# Mutating a nanobody against a bacterial ABM domain-containing protein

The target, an ABM domain-containing protein: MFARVRITSGVPEKIDDGIRHFRENVVASYKDVAGFKGAYLLVNRKNGKVVGITLWDAEDNMRATEKASEQLRAAGSQVVSGTTPPPEEYEVVVQP

The starting nanobody: QVQLQESGGGLVQAGGSLRLSCAASRSDFKIYSMNWYRQPPGMQRELVATIIGITSTNYADSVKGRFTISRDRARNTVYLQMNSLKPEDTGVYYCNAEALGTTRAGVYDYWGQGTQVTVSS

Predicted structure:
């Protein structure tokens, strides 16, 4: 299983807008997509950092969504008035 | 494959309004972005409006404040509400969808056949 991880540094006051964007635009766009296994949105309300994680059954299925992922990232960064570095990609090696 | 069907075009006087619709006919793809383009007479096709997901919208400067794009994900339909129409808005309006495969991985790009919008002075 593979993960794409994006960390956004936004403002704390806009975290709820970022959560809404993730739910309505990101998760809804990936539902039923080939190889999609789930997602997490982690928030630190003290500093405005948001961690978006999407999970994929294979690396190729994750990479096939790279264009869509970048468009969704750009929209999300605008929503939270933040910046998002390039994504990091991981293999999931431990899952309880 | 996704097939796109535009509707709502026609002849309208300047200052009038039209609402364009574009429906996608297949469910084996997940549309993440829908766009409206227009091709004025004798000119190149130009991007008019974009919706990513259901709430993230962008517009060409020439239509900001007059046009509104919206999407009904349940119906796989995108709309373009066009208000305060001007003769320079005349052209063929095309719907475009960018989609992800549900059974076969990939990013796919689909176009409608276009609908004519004519704004008379």
């Amino acid at each position: 299983m593979f993960a794409r991880v994006r960390i956004t540094s936004g403002v704390p006051e806009k975290i709820d807008d970022g959560i809404r964007h993730f739910r309505e635009n990101v998760v809804a766009s990936y539902k039923d997509v080939a190889g999609f296994k789930g997602a997490y949105l982690l928030v630190n309300r003290k500093n405005g950092k948001v961690v978006g994680i999407t999970l994929w059954d294979a690396e190729d299925n994750m990479r096939a969504t790279e264009k869509a992922s970048e468009q969704l990232r750009a929209a999300g960064s605008q929503v939270v008035s933040g910046t998002t570095p390039p994504p990091e990609e991981y293999e999931v090696v431990v899952q309880p | 494959q996704v097939q796109l069907q535009e509707s709502g075009g026609g002849l309208v006087q300047a200052g009038g309004s039209l609402r364009l619709s574009c429906a996608a006919s297949r469910s084996d793809f997940k549309i993440y972005s829908m766009n409206w383009y227009r091709q004025p007479p004798g000119m190149q096709r130009e991007l008019v409006a974009t919706i990513i997901g259901i709430t993230s919208t962008n517009y060409a400067d020439s239509v900001k404040g007059r046009f509104t794009i919206s999407r009904d994900r349940a119906r796989n339909t995108v709309y373009l509400q066009m208000n305060s129409l001007k003769p320079e808005d005349t052209g063929v309006y095309y719907c475009n969808a960018e989609a992800l495969g549900t059974t076969r991985a990939g990013v796919y790009d689909y176009w409608g056949q276009g609908t004519q919008v004519t704004v008379s002075s």

The site spanned two helical stretches of the target, around H21–Y30 and N61–Q78, and the loop K31–A34. The nanobody's CDR1 and CDR2 reached both stretches, while CDR3 met the loop and set L100 between the helices. Numbering is sequential along each chain, not by an antibody scheme, and residues belong to the binder unless marked as the target's. All structures and effects here are predictions from a structural model, plausible but unverified by experiment.

Each mutant was compared with the best design so far, called the parent sequence.

## 1. R104→P

R104, in CDR3, only grazed target A34. When R104→P was introduced, predicted binding weakened. Proline made no steady contact, and although T102 shifted from target D32 to A34, G101 lost its backbone hydrogen bond to target A34 and A105 left target N61. Proline's restricted backbone probably reshaped the loop.

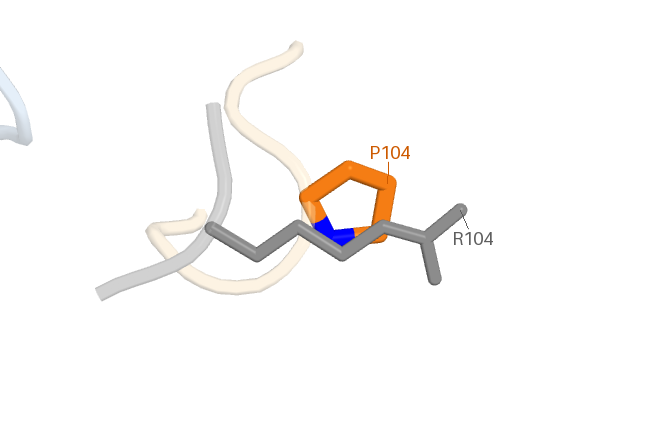
R104→P, with the old side chain gray and the new one orange; target residues, blue in close-ups, are too distant to appear. Throughout, dashed lines are the polar contacts of just the one model drawn; the description keeps to bonds found in a majority of the models.

## 2. K30→Y

K30, in CDR1, hydrogen-bonded to the backbone of target A28 and lay against target S29 and V33. Against the parent sequence, K30→Y likely lost on binding. Tyrosine traded those contacts for packing and a hydrogen bond with target D32. A flexible lysine may follow this helix end better than a rigid ring.

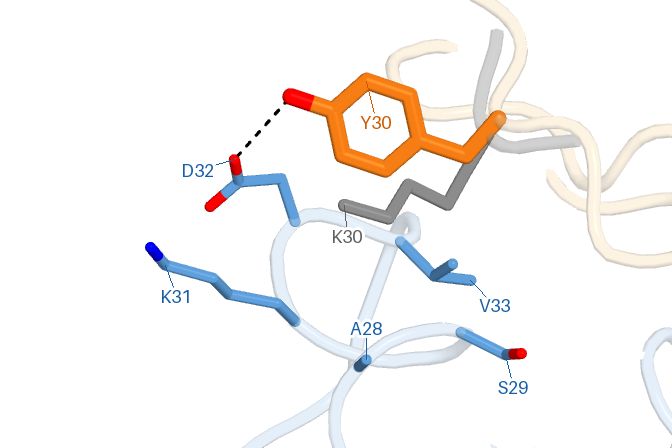
K30→Y with target A28, S29, K31, D32 and V33.

## 3. A105→V

A105, in CDR3, rested on target N61. Carrying A105→V, the nanobody was predicted to bind like the parent sequence, which stayed unchanged. Valine met the same residue, and its extra methyl groups apparently added little.

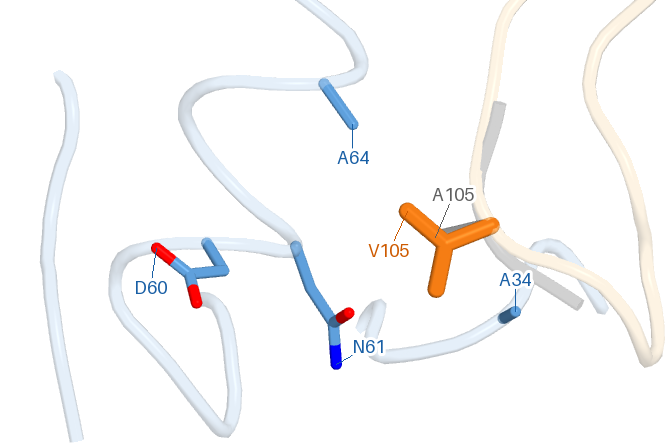
A105→V with target A34, D60, N61 and A64.

## 4. T55→H

T55, in CDR2, hydrogen-bonded to target N25 through both backbone and side chain. Following T55→H, the target was expected to be bound about as well as before, and threonine stayed. Histidine bonded to target E24 instead, seemingly an even exchange of polar partners.

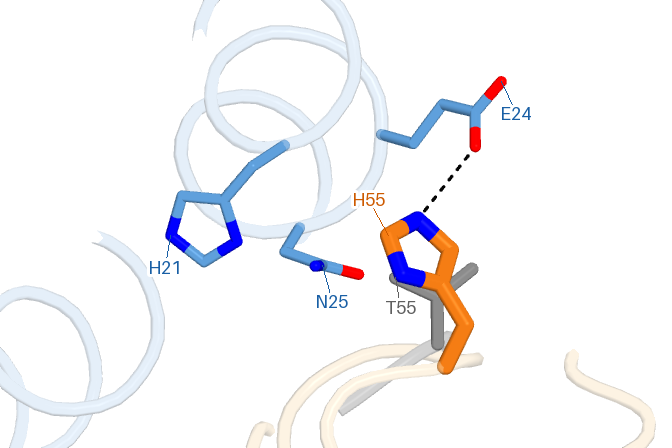
T55→H with target H21, E24 and N25.

## 5. I54→N

I54, in CDR2, leaned on target E24, its backbone hydrogen-bonded to target N25. Taken alone, I54→N was predicted to tighten binding, and this mutant became the parent sequence. Asparagine kept the backbone bond and added one to the backbone of target E24, while K30 gained one to the backbone of target K31. An amide probably suited this polar patch better than a hydrocarbon.

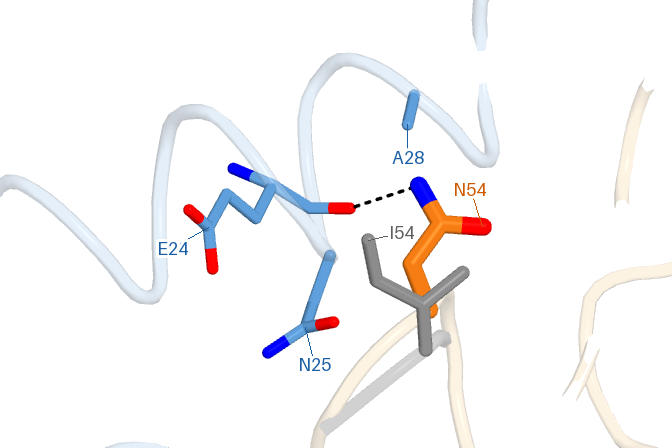
I54→N with target E24, N25 and A28.

## 6. I52→P + T103→E

I52, in CDR2, sat against target Q71 and L72, while T103, in CDR3, brushed target A34. On this prediction, the pair made binding far weaker. P52 retained only target Q71, N54 lost its bond to target E24, and E103 remained peripheral. Proline may have distorted CDR2, though the glutamate's share was not separated.

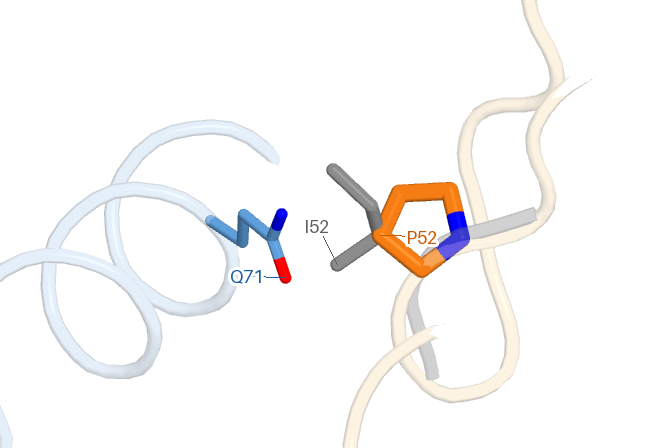
I52→P with target Q71, the old binder laid onto the new pose.

## 7. I52→T + S56→A

I52 contacted target Q71 and L72, and S56, also in CDR2, skimmed target N25 and A75. With both replacements introduced, predicted binding improved, and both were carried forward.

T52 kept the packing, extended it to target A75 and hydrogen-bonded to target Q71. That glutamine also gained S33 as a partner, giving up its bonds with Y32 and E98. A56 touched the target only lightly. Threonine's methyl and hydroxyl plausibly suited this mixed surface, but either replacement could have supplied the gain.

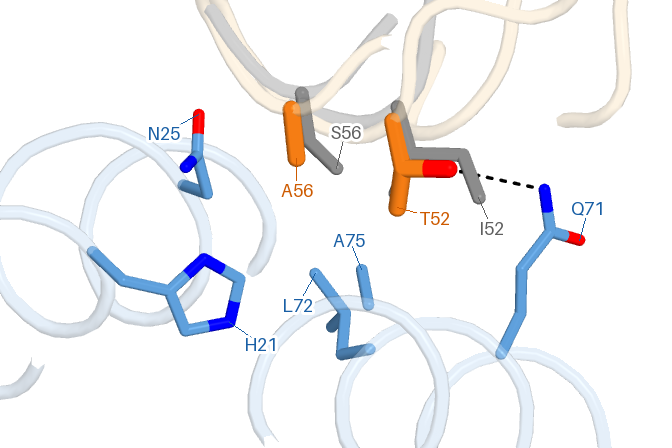
I52→T + S56→A with target H21, N25, Q71, L72 and A75.

## 8. T103→F

T103 had only a glancing contact with target A34. Against the parent sequence, T103→F likely tied on binding and was not kept. The ring was no more engaged than threonine, suggesting that this side chain lay largely outside the interface.

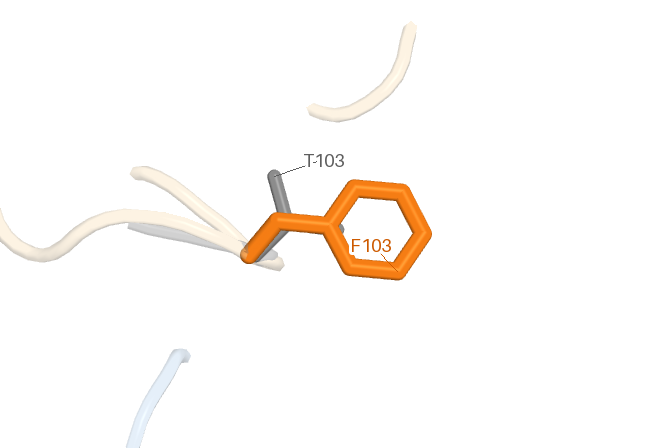
T103→F, with no target residue close enough to be drawn.

## 9. G101→A + A105→L

In CDR3, G101 made a backbone-to-backbone hydrogen bond with target A34, and A105 now just brushed target A34, N61 and A64. Carrying both replacements, the nanobody was predicted to bind worse. The backbone bond survived and leucine packed against target D60, N61 and A64, so the contacts did not explain the loss.

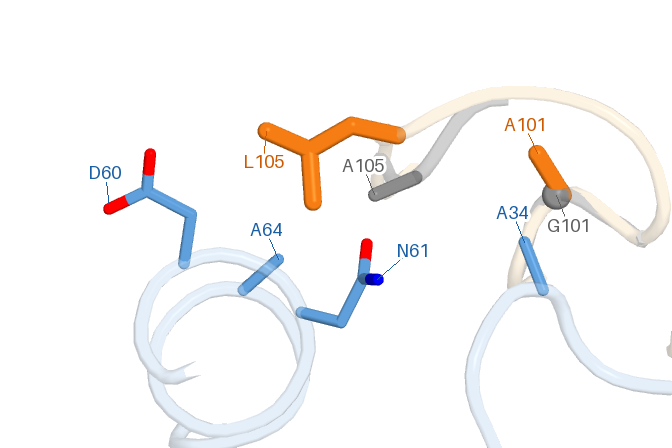
G101→A + A105→L with target A34, D60, N61 and A64.

## 10. Y32→I + G101→F

Y32, in CDR1, lay on target A68 and Q71, while G101 bonded to target A34. Following these replacements, the target was expected to be bound far worse. I32 touched target S29, A68 and L72, and F101 kept the backbone bond. K30 lost its packing on target S29, and E98 replaced T52 in bonding to target Q71. Either the missing tyrosine ring or bulk at 101 could have been responsible.

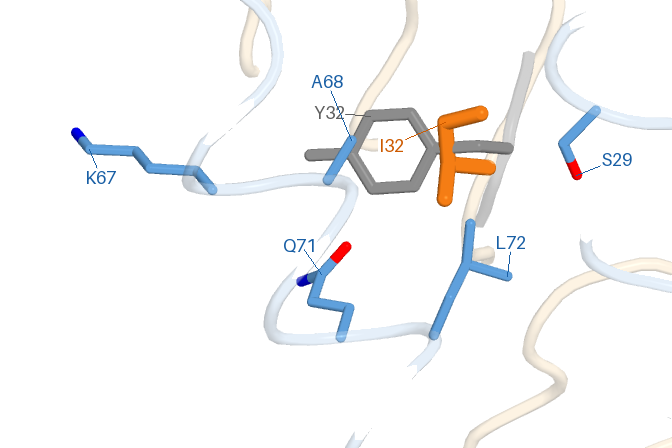
Y32→I with target S29, K67, A68, Q71 and L72.

## 11. T102→I + V107→D

In CDR3, T102 rested on target D32, and V107 scarcely reached target A64 and K67. Taken together, these replacements were predicted to tighten binding, and both entered the parent sequence. I102 kept its contact and added a backbone-to-backbone hydrogen bond with target A34. D107 settled against target K67, where opposite charges may have helped, although no salt bridge was modelled between them.

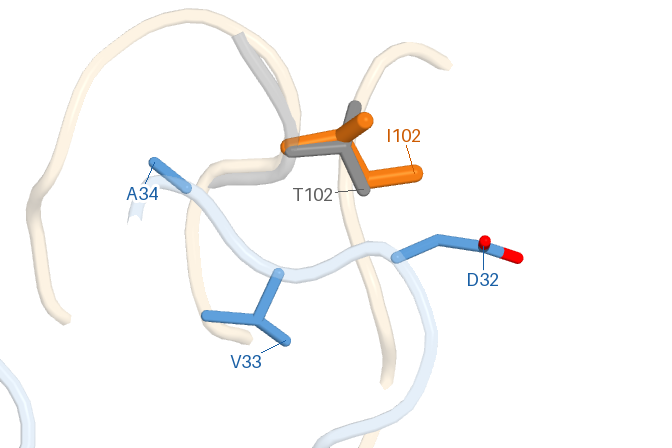
T102→I with target D32, V33 and A34.

## 12. T52→L

T52 hydrogen-bonded to target Q71 and packed against target Q71, L72 and A75. On this prediction, T52→L made essentially no difference to binding, so threonine stayed. Leucine packed against target Q71 and L72. The bonds from positions 52 and 33 to target Q71 disappeared, but E98 bonded to it, T55 leaned on target E24, and D109 formed a salt bridge with target K67. These gains perhaps made the hydroxyl dispensable.

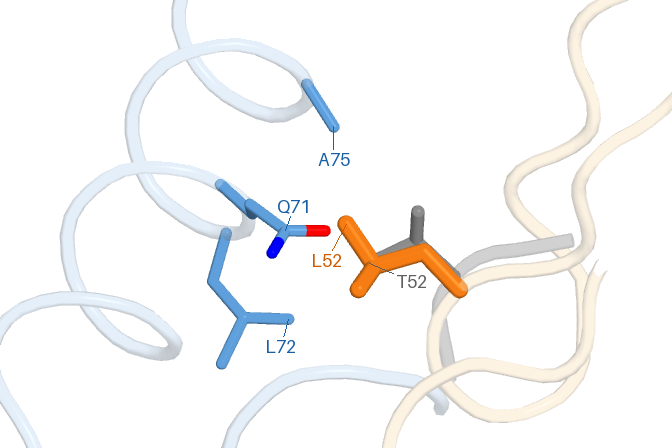
T52→L with target Q71, L72 and A75.

## 13. T55→F + L100→P

T55 now hydrogen-bonded to target E24 and N25, and L100 nestled among target Y30, V33, T65 and A68. When the pair was introduced, predicted binding weakened greatly. The mutant could not be placed reliably, leaving its contacts unknown. Proline would probably underfill leucine's pocket, and phenylalanine lacks threonine's hydroxyl, so either could have hurt.

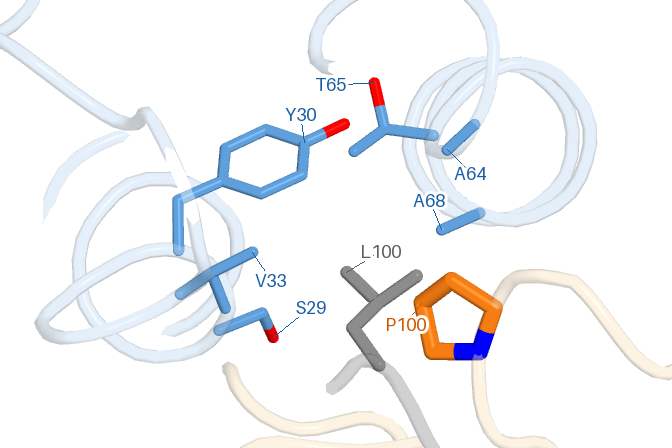
L100→P, laid onto the earlier design's pose, with target S29, Y30, V33, A64, T65 and A68.

## 14. L100→F + G101→D

L100 occupied that same pocket, beside G101's bond to target A34. Against the parent sequence, this mutant likely lost heavily on binding. Phenylalanine kept leucine's partners, but D101 lost the backbone bond, and T52 came away from target Q71 and A75 as E98 bonded to the glutamine. An oversized ring, or a charged side chain replacing glycine, may have shifted the nanobody.

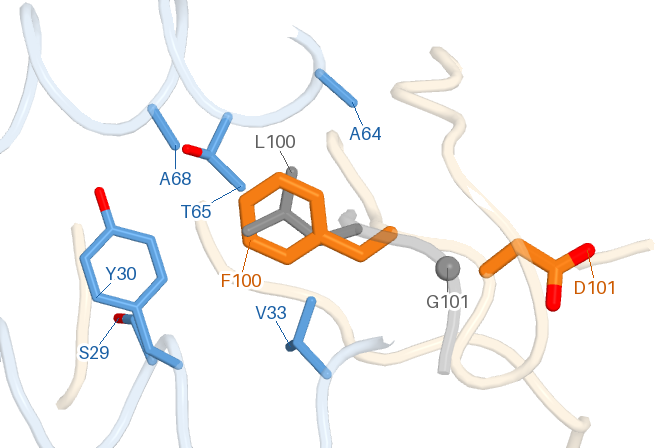
L100→F + G101→D with target S29, Y30, V33, A64, T65 and A68.

## 15. T57→V + I102→T

T57, in CDR2, had no lasting target contact, while I102 touched target D32 and bonded to the backbone of target A34. Carrying both replacements, the nanobody was predicted to bind like the parent sequence, which was retained. V57 stayed uninvolved, and the restored T102 kept both interactions. This pointed to D107 as the likelier source of mutant 11's gain, provided T57→V masked nothing.

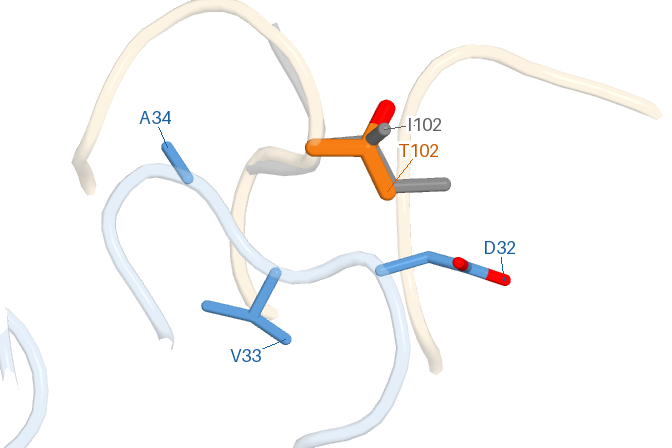
I102→T with target D32, V33 and A34.

## 16. Y32→W + G53→S

Y32 rested on target A68 and Q71, and G53, in CDR2, grazed target N25 and S29. Following these replacements, the target was expected to be bound far worse. Tryptophan additionally reached target K67, serine hydrogen-bonded to target S29, and N54 packed against target N25. However, S33 lost its bond to target Q71, and T52 left target L72 and A75. Extra bulk at either position may have lifted CDR2 off that helix.

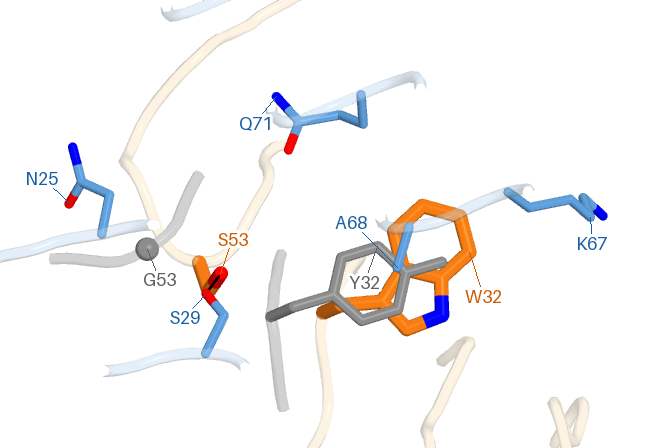
Y32→W + G53→S with target N25, S29, K67, A68 and Q71.

## The final design and what the target wants

The best design was mutant 11, carrying I52→T + I54→N + S56→A + T102→I + V107→D: QVQLQESGGGLVQAGGSLRLSCAASRSDFKIYSMNWYRQPPGMQRELVATITGNTATNYADSVKGRFTISRDRARNTVYLQMNSLKPEDTGVYYCNAEALGITRAGDYDYWGQGTQVTVSS

It was predicted to bind far better than the starting nanobody, with a confidently modelled interface.

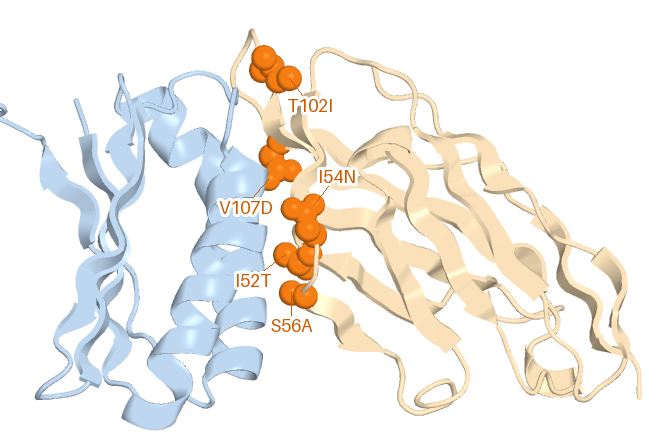
The final complex, with the target pale blue, the binder pale orange and side chains that differ from the start as orange spheres.

In CDR2, the predictions favored hydrogen-bonding side chains at 54 and 55, facing target E24 and N25, with asparagine at 54 the only gain traced to a single replacement. Against target Q71 and L72, they accepted threonine or leucine at 52, alongside A56. In CDR1, they favored flexible K30 by the target loop and Y32 over target A68 and Q71.

In CDR3, the favored arrangement put leucine at 100 between the helices, the backbone of G101 and residue 102 against target A34, and acidic E98 and D107 beside target K67. Phenylalanine at 103 and valine at 105 were tolerated without benefit.

The predictions argued against tyrosine at 30 and proline in the binding loops. They also disfavored every mutant that replaced Y32, G53, L100 or G101, although those replacements always came in pairs, so their individual costs remained uncertain.